# Mutating a nanobody against conoporin

The starting design was a 120-residue nanobody (VHH), modelled against a short helix and the neighbouring loops and strands of its target, a conoporin from Unionidae. All structures and outcomes here were predicted by computer; none was measured.

Target sequence: MDRPLAFLLGYLVVEAAFHYTLAEMTVAAIVSAAASTVSAGSTLTGTTLSNLMKNDYRVNCGIEVENWTRFILAYPVVKIAAGALSIPPGNILPSKREAMVARKTSDSATGTSGTVSWLIEGQSRRIVVMWSAPYDFNFYSNWLGVGITSRGETFNAQGNSWFYQMYYGSNSRSLGFSRSEYYWESNPVIYQDDLIQLSATMSTGHQAQVKMTVRPINASDLATPIKAILKY

Starting nanobody: DVQLVESGGGLVQAGGSLRLSCAASGFTFINLADYWGRQAPGKGREWVSFILSSGGYIAYASSVKGRFTISRDNAKNTLYLQMNNLKPEDTALYYCAKVFRLKRRRFTSWGQGTQVTVSS

Co-folded model of the target and the binder:
């Protein structure tokens, strides 16, 4: 009888199952805690993303980001490939939700596309969001990409090179990302590294709403109000 | 049935030049954009250079900017990468990719790659 080995193997199997189940429940608990504690930042004070998108343009892309981390998402950079900014982005403090809005170019049959990025302050990398909201759904679809630069890559790419890479191209050593078409899909596009997970959705119409969460991989990096709800 | 065939790889001494070609055939889809990627041994894929099918935008990875030039010959349906002042760190399998549209659907096709080896 190999009681020590059989006990150890049983322990490892139970522990692995416990961690898998606990991890799934922990994510659900984090989502619930964030829903009760993440609050509107300055761009969303007294308003909603839908209200910020009320203008006369047929094509808008509103991007709302919730910061569930203890890190400031700072020094936003926007690169417009098509269209223009209606509401510029700001810094996103821990436990805050902020928004930006891009819109089609006036008097053209052209939608809006581009990238926005933030430095994860103190962590030597940027998060990057790519959007494409076309004018003509007969030939194009809404597309969303989310990515993270490698550690040490803290500056935004010049021009629109990240848009073209994230829309048409593939990962590089300096930028990893995932992208999805939003034709009739509702599943989130997800990308993560060792520090954070990005999870975002995009609606399928011309009034495109992007909603992204920035969640830390480790619960110790959750924003203080979220940790307090979870009693960590 | 899109087929992409790279050629022009080989062994070259540092400081040398190569011109890669990517011949495309077997399709009636609308081509939106093309790019070159590379994969060095033990490393992940690296995006190298990009061109819109219109020629209206071209981009390069910082590691190759000023040394590499992407171009297209639409009459020959061929994508090129002119690589000058090659360095040992440019050693990789180089592959082309072409992005297509069919109606609303977008998809990417890939070549098998051509080996470039730069000796010191």
């Amino acid at each position: 009888m190999d009681r020590p080995l059989a006990f150890l193997l049983g322990y490892l199997v139970v522990e692995a199952a416990f961690h898998y189940t606990l991890a799934e429940m922990t994510v659900a608990a984090i989502v619930s805690a964030a829903a009760s504690t993440v609050s509107a930042g300055s761009t969303l004070t007294g308003t909603t993303l839908s209200n910020l998108m009320k203008n006369d343009y047929r094509v808008n892309c509103g991007i709302e980001v919730e910061n569930w981390t203890r890190f400031i998402l700072a020094y936003p950079v926007v690169k417009i490939a098509a269209g223009a900014l209606s509401i510029p982005p700001g810094n996103i403090l821990p436990s805050k939700r902020e928004a930006m809005v891009a819109r089609k170019t006036s008097d053209s049959a052209t939608g809006t596309s581009g990238t926005v990025s933030w430095l994860i302050e103190g962590q030597s990398r940027r998060i990057v969001v790519m959007w494409s909201a076309p004018y003509d759904f007969n030939f194009y679809s809404n597309w969303l990409g989310v990515g993270i630069t490698s550690r040490g890559e803290t500056f935004n790419a010049q021009g629109n090179s990240w848009f073209y890479q994230m829309y048409y191209g593939s990962n590089s050593r300096s930028l990893g990302f995932s992208r999805s078409e939003y034709y009739w899909e509702s599943n989130p596009v997800i990308y993560q590294d060792d520090l954070i997970q990005l999870s975002a959705t995009m609606s399928t119409g011309h009034q495109a709403q992007v909603k992204m969460t920035v969640r830390p991989i480790n619960a110790s990096d959750l924003a203080t109000p979220i940790k307090a709800i979870l009693k960590y | 049935d899109v087929q992409l065939v790279e050629s022009g790889g080989g062994l070259v001494q540092a400081g040398g030049s190569l011109r890669l070609s990517c011949a495309a055939s077997g399709f009636t889809f609308i081509n939106l954009a093309d790019y070159w990627g590379r994969q060095a041994p033990g490393k992940g894929r690296e995006w190298v250079s990009f061109i819109l099918s219109s020629g209206g935008y071209i981009a390069y990875a910082s590691s190759v900017k000023g040394r590499f030039t992407i171009s297209r010959d639409n009459a020959k349906n061929t994508l090129y990468l002119q690589m000058n002042n090659l360095k040992p760190e440019d050693t990789a399998l180089y592959y082309c990719a072409k992005v297509f549209r069919l109606k609303r659907r977008r998809f990417t096709s890939w070549g098998q790659g051509t080996q470039v080896t730069v000796s010191s």

Residues are numbered sequentially along each chain, without an antibody numbering scheme. The nanobody surrounded target Y168 with L32 and A33 from CDR1, F50 and L52 from CDR2, and V99 from CDR3. CDR2 also covered target Y164, while R101, R104 and R106 in CDR3 reached an aromatic patch formed by target F137, F139, Y140, W143, Y167 and Y183. In the framework, W47 rested on target Q165, and E46 formed a salt bridge with target R173. Each step was made on the best design so far, called the template.

1. Introduced into this binder, L32->E, F50->V and R106->M were a predicted improvement for binding. E32 stayed against target Y168 and added a hydrogen bond to it, whereas the smaller V50 left that ring and only grazed target Y164. R106 had hydrogen-bonded to the backbone of target Y167, but lay near the positive charge of target R179. M106 gave up that bond, kept the packing against target W143 and Y167, and reached Y168. Relief of charge repulsion may have helped, although no mutation was tested alone. All three entered the template.

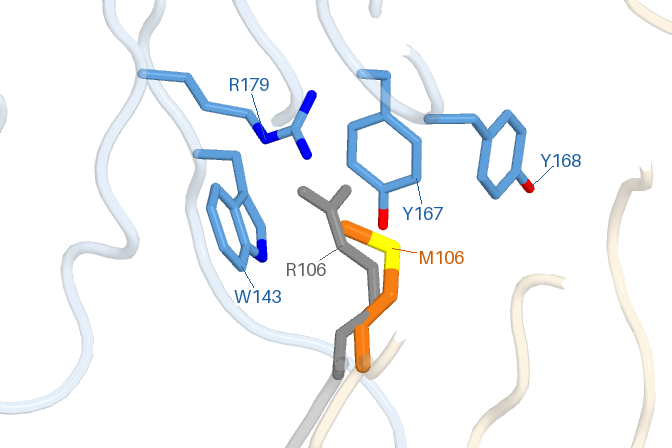
R106->M with target W143, Y167, Y168 and R179, showing the old side chain in gray, the new in orange and target residues in blue. Here and below, any dashes link polar atoms that lie close in one sampled model; some don't hold up in repeat predictions, and the text doesn't count them.

2. As I read the prediction, A33->S, L52->V and R101->K were a large loss for binding. The variant could not be placed reliably on the target. In the template, A33 had touched target Y168, L52 had spanned target Y164 and Y168, and R101 had lain against target Y140 while hydrogen-bonding to Y167. Added polarity or shortened reach could have disturbed these contacts. The template was kept.

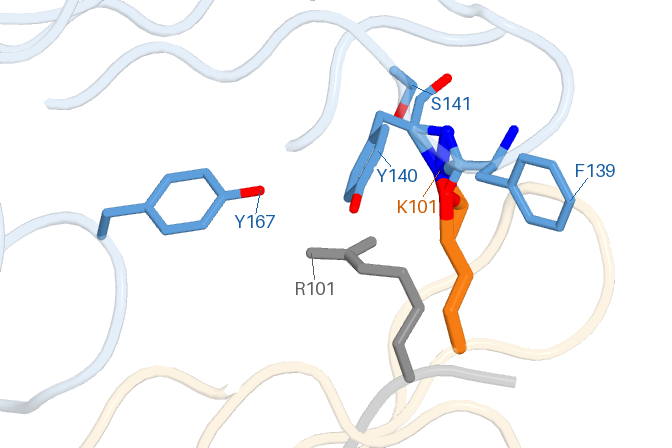
R101->K with target F139, Y140, S141 and Y167.

3. The next entry, Y35->L, was a computed improvement on the template. The tyrosine had touched only target G169, whereas leucine touched Y168 as well. Its compact, branched side chain probably fitted better beside that ring, extending the nonpolar surface around it. The mutation was carried forward.

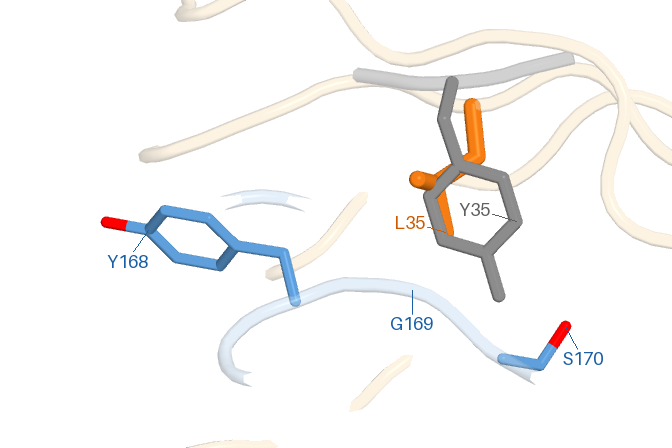
Y35->L with target Y168, G169 and S170.

4. Swapped into the template, E32->M, V50->Y and V99->S severely impaired predicted binding. No dependable complex emerged, and the mutations were dropped. Methionine could hardly replace the hydrogen bond from E32 to target Y168, serine offered that ring less nonpolar surface than V99, and tyrosine added bulk near target Y164. Any of these might have been responsible.

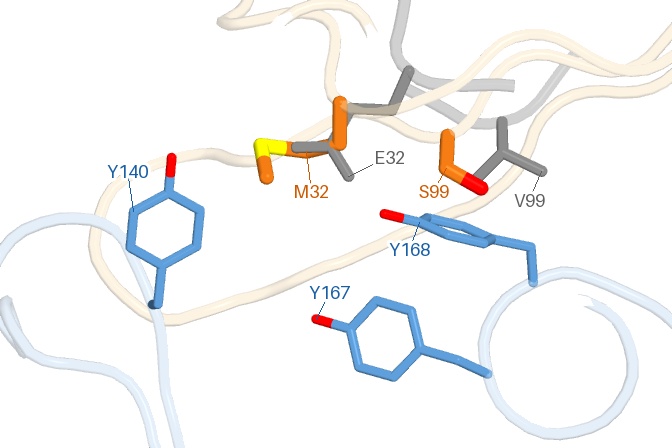
E32->M and V99->S with target Y140, Y167 and Y168.

5. Introduced together, E32->D, L52->E and R104->Q were roughly neutral for modelled binding. The shorter D32 still touched target Y168 but lost its hydrogen bond, while E52 formed one to the same residue and preserved leucine's packing. Binder V50 also reached that ring. Q104 lost contact with target F137 but stayed against F139, Y140 and Y183, hydrogen-bonding to the last. Gains and losses apparently balanced, and the template was unchanged.

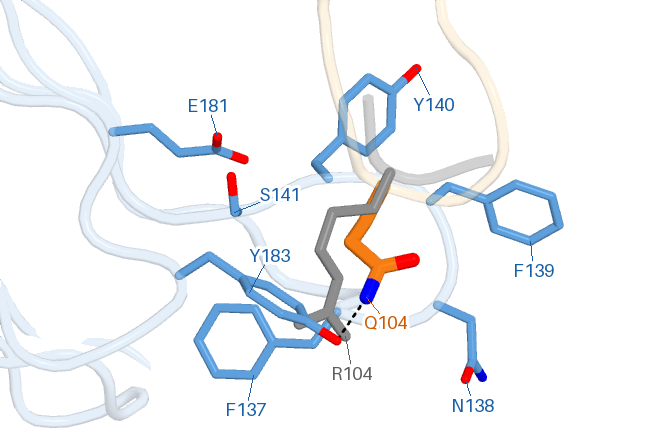
R104->Q with target F137, F139, Y140 and Y183.

6. In my reading, V99->I was a non-event for predicted binding. Both side chains lay against target Y168, and the extra carbon found no new partner. The site seemed to tolerate a slightly larger branched residue without benefiting from it, so valine stayed.

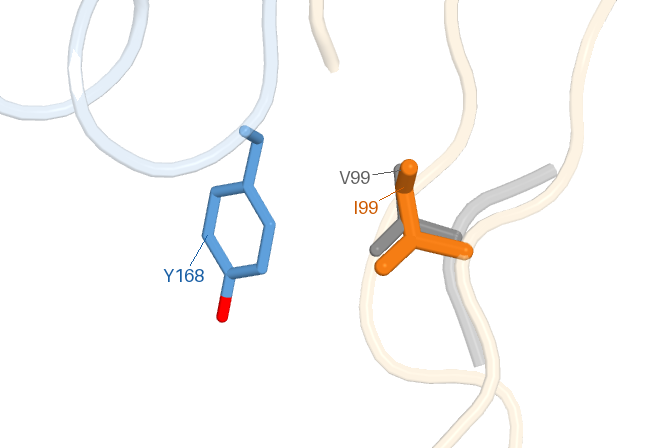
V99->I with target Y168.

7. The entry combining Y57->L, K103->Y and R104->Y was a steep predicted regression from the template. Y57 had covered target N160, S161 and Y164 and hydrogen-bonded to the backbone of the first two, which a leucine side chain cannot do. The nanobody shifted: L57 met target W68 and L222, Y104 left the aromatic patch and brushed target Y11, and the salt bridge from E46 to target R173 disappeared. Position 103 had no steady partner before or after. Lost anchors at 57 and 104 may explain the move. The variant was set aside.

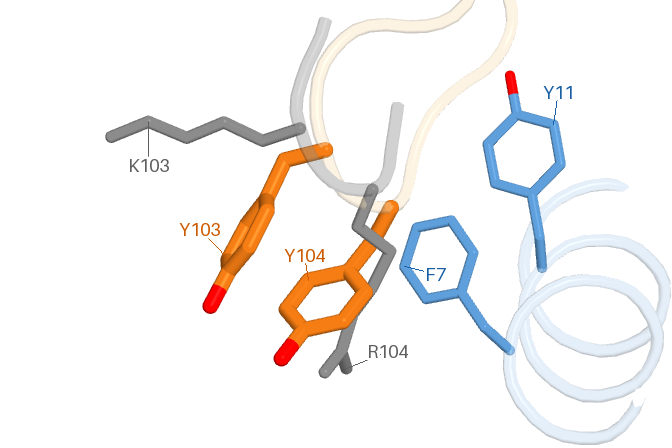
R104->Y and K103->Y with target F7 and Y11, the old binder laid onto the new pose.

8. Swapped into the template, E32->L, K103->R and M106->R sharply weakened expected binding and left the nanobody's position uncertain. K103 had made no steady contact, and the other mutations restored starting residues. They removed the group that hydrogen-bonded to target Y168 and presumably returned a positive charge to the neighbourhood of target R179. This supported keeping E32 and M106, without showing which mattered more.

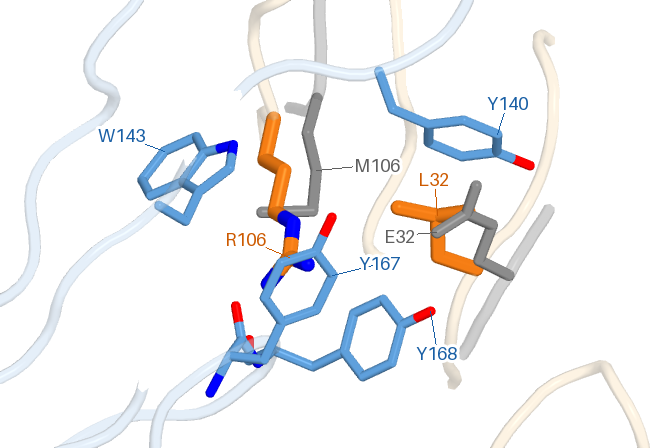
M106->R and E32->L with target Y140, W143, Y167 and Y168, the variant laid onto the earlier design's pose.

9. Introduced into the binder, Y57->S, V99->F and R101->E were a major setback for predicted binding. With no trustworthy arrangement to inspect, the causes remained conjectural. Serine removed the ring that had covered target Y164, phenylalanine may have crowded target Y168, and glutamate reversed the charge beside target Y140 and Y167. None was retained.

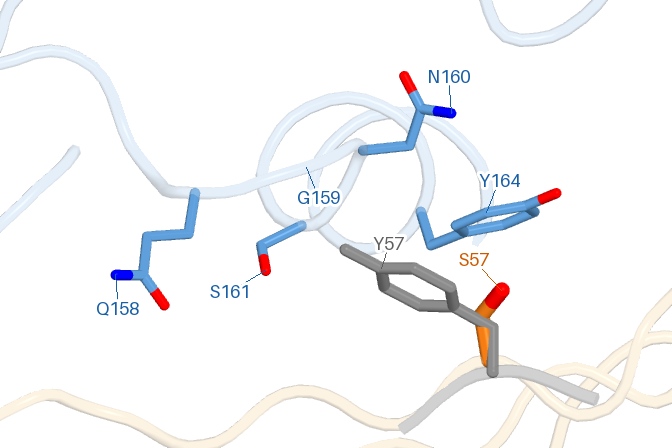
Y57->S with target N160, S161 and Y164, the variant superimposed on the earlier design's pose.

10. The way I saw it, E32->T, R101->W and K103->I were a heavy loss for computed binding. No clear binding position was found. Threonine was perhaps too short to hydrogen-bond to target Y168 as E32 had, and a rigid tryptophan may not have fitted where arginine met target Y140 and Y167. K103 had no regular contact to lose. The template stood.

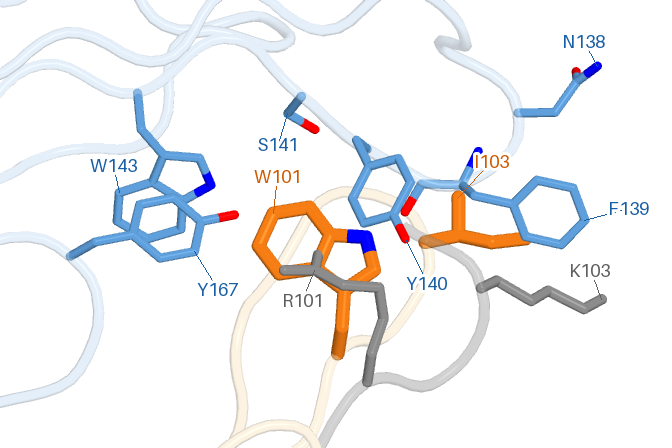
R101->W and K103->I with target F139, Y140, W143 and Y167, the variant laid onto the earlier design's pose.

11. The entry with L52->M, A59->H and R104->F fell far below the template in predicted binding. M52 preserved the packing against target Y164 and Y168. Where A59 had touched only target S161, histidine hydrogen-bonded to it and also reached N160 and Y164. However, binder Y57 lost its hydrogen bonds to the backbone there, possibly displaced by the histidine. F104 kept target Y140 and Y183 but lost F139 and F137, including the backbone bond to F137. The new contacts apparently did not repay these losses, and the variant was discarded.

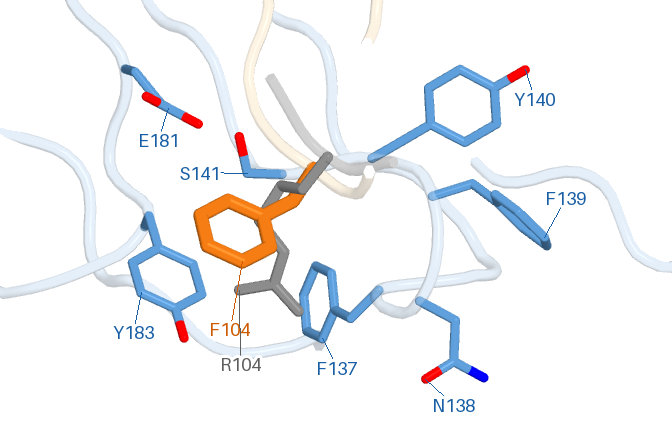
R104->F with target F137, F139, Y140 and Y183.

12. Swapped in alone, A33->G greatly impaired modelled binding, leaving no reliable placement. Alanine had rested against target Y168. Removing its methyl group may have opened a gap beside the ring, loosened CDR1, or both, since glycine allows more backbone freedom. Alanine was kept.

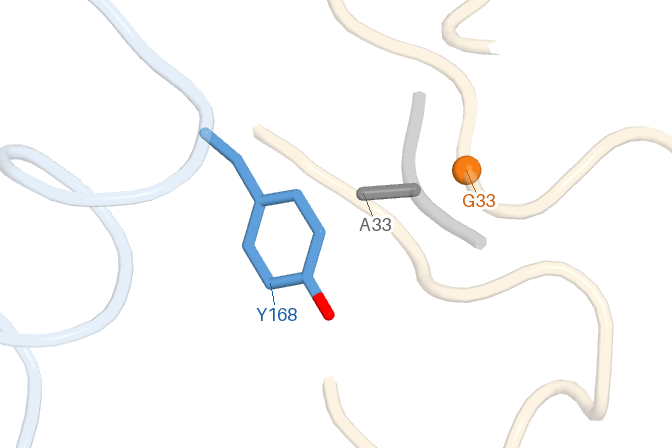
A33->G with target Y168.

13. Introduced into this binder, G56->S was a predicted improvement for binding. Neither residue touched the target consistently, so the contacts did not explain the result. Serine might have steadied CDR2 next to binder Y57. It became part of the template.

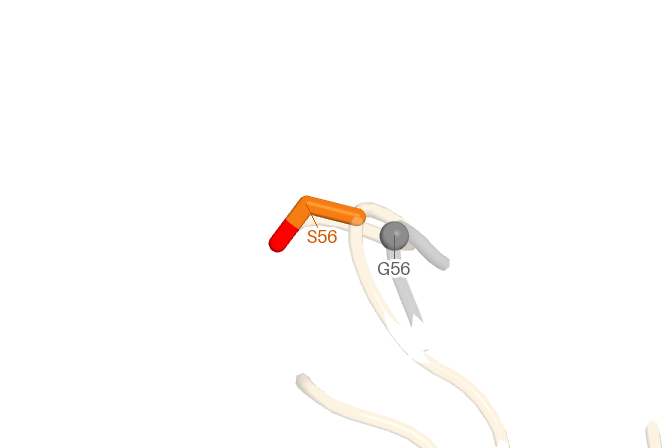
G56->S, with no target residue close enough to be drawn.

14. As I read it, L35->F was a large loss for expected binding. Phenylalanine kept contact with target G169 but lost Y168, and binder W47 parted from target S170. Together with step 3, this suggested that an aromatic ring fitted the space less well than leucine, which stayed.

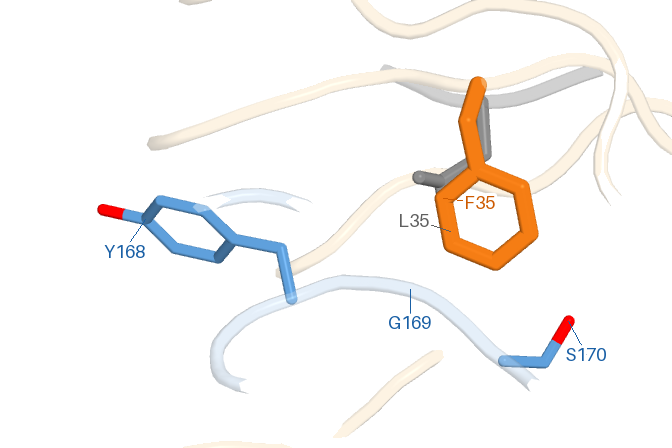
L35->F with target Y168, G169 and S170.

15. The entry comprising E32->L, L35->Y and G55->K was a large computed regression from the template. L32 touched target Y168 without a hydrogen bond, and position 55 remained without a steady partner. Y35 reached both target Y168 and G169, as leucine had, so merely touching them was not enough. In CDR3, R101 lost its hydrogen bond to target Y167 and gained packing against F139, R104 exchanged a bond to target Y140 for one from its own backbone to target S141, and R105 gained a salt bridge with target E181. The lost bonds or the ring at 35 may have outweighed the gains. No mutation was kept.

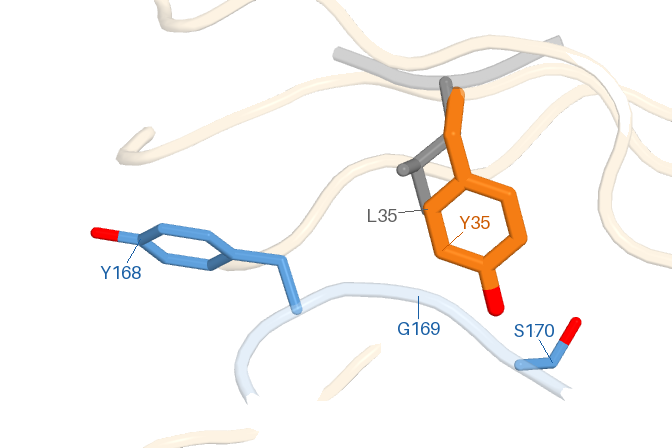
L35->Y with target Y168, G169 and S170.

16. Swapped into the template, L52->F, Y57->T and V99->Q strongly impaired predicted binding, and no convincing complex was obtained. Phenylalanine added bulk where leucine had met target Y164 and Y168. Threonine lacked tyrosine's reach toward the backbone of target N160 and S161, and glutamine put a polar group where valine had met target Y168. Their effects could not be separated, and the template remained.

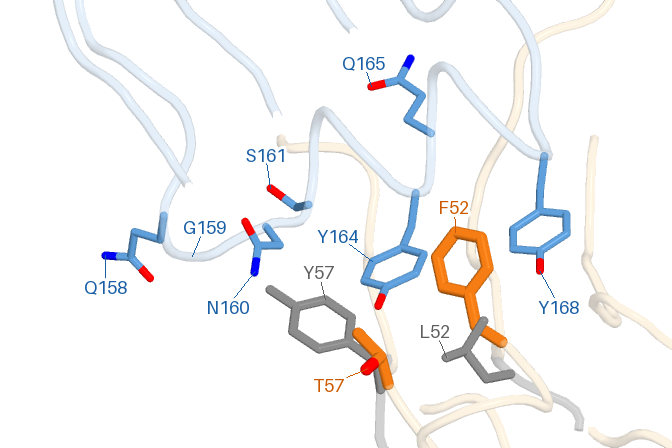
Y57->T and L52->F with target N160, S161, Y164 and Y168, the variant superimposed on the earlier design's pose.

17. Introduced together, A59->N, R101->M and R104->V were a severe setback for modelled binding. The nanobody's placement became doubtful. R101 had hydrogen-bonded to target F139 and Y167, and R104 to target F137, Y140 and S141. Nonpolar replacements probably dismantled much of this network, while asparagine may have crowded target S161, where alanine had rested. The mutations were not adopted.

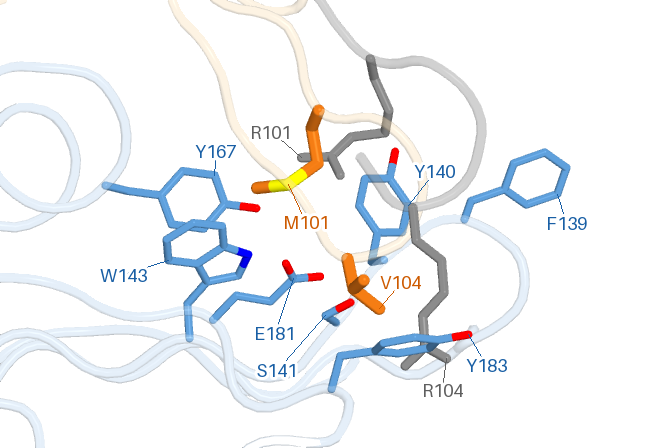
R104->V and R101->M with target F139, Y140, S141, Y167 and Y183, the variant laid onto the earlier design's pose.

The best design was therefore the template from step 13, carrying L32->E, Y35->L, F50->V, G56->S and R106->M. Its interface was modelled with confidence, and its predicted binding was far better than that of the starting design.

Final nanobody: DVQLVESGGGLVQAGGSLRLSCAASGFTFINEADLWGRQAPGKGREWVSVILSSGSYIAYASSVKGRFTISRDNAKNTLYLQMNNLKPEDTALYYCAKVFRLKRRMFTSWGQGTQVTVSS

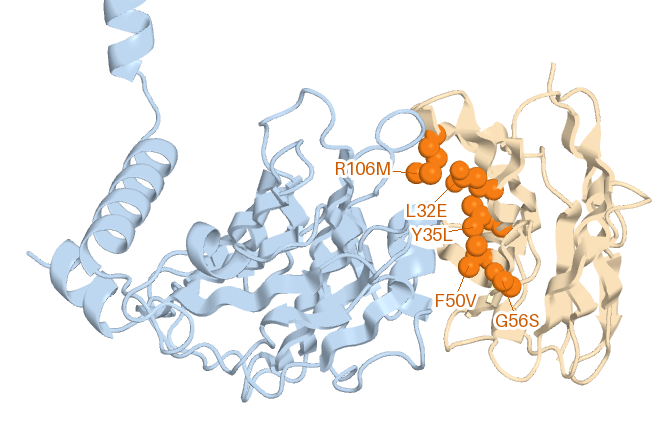
The final complex, with the target in pale blue, the binder in pale orange and side chains that differ from the start as orange spheres.

The predictions favored a binder that enclosed target Y168 with small or medium aliphatic side chains (A33, L35, L52, and valine or isoleucine at 99) and offered it a hydrogen-bond partner such as E32. On one flank, they favored Y57 against target Y164 and the N160 and S161 backbone, with serine at binder position 56 and small residues retained at 50 and 59. On the other, they favored uncharged M106 against target W143 and Y167, and long, hydrogen-bonding side chains at binder positions 101 and 104. Arginine served at both, although glutamine at 104 was tolerated in one combination. Framework E46 and W47 completed the interface.

The clearest changes to avoid were glycine at binder position 33 and phenylalanine or tyrosine at 35, each compared in isolation. Combined mutations also argued, less directly, against removing the binder's Y57, making 101 or 104 hydrophobic, or restoring a positive charge at 106.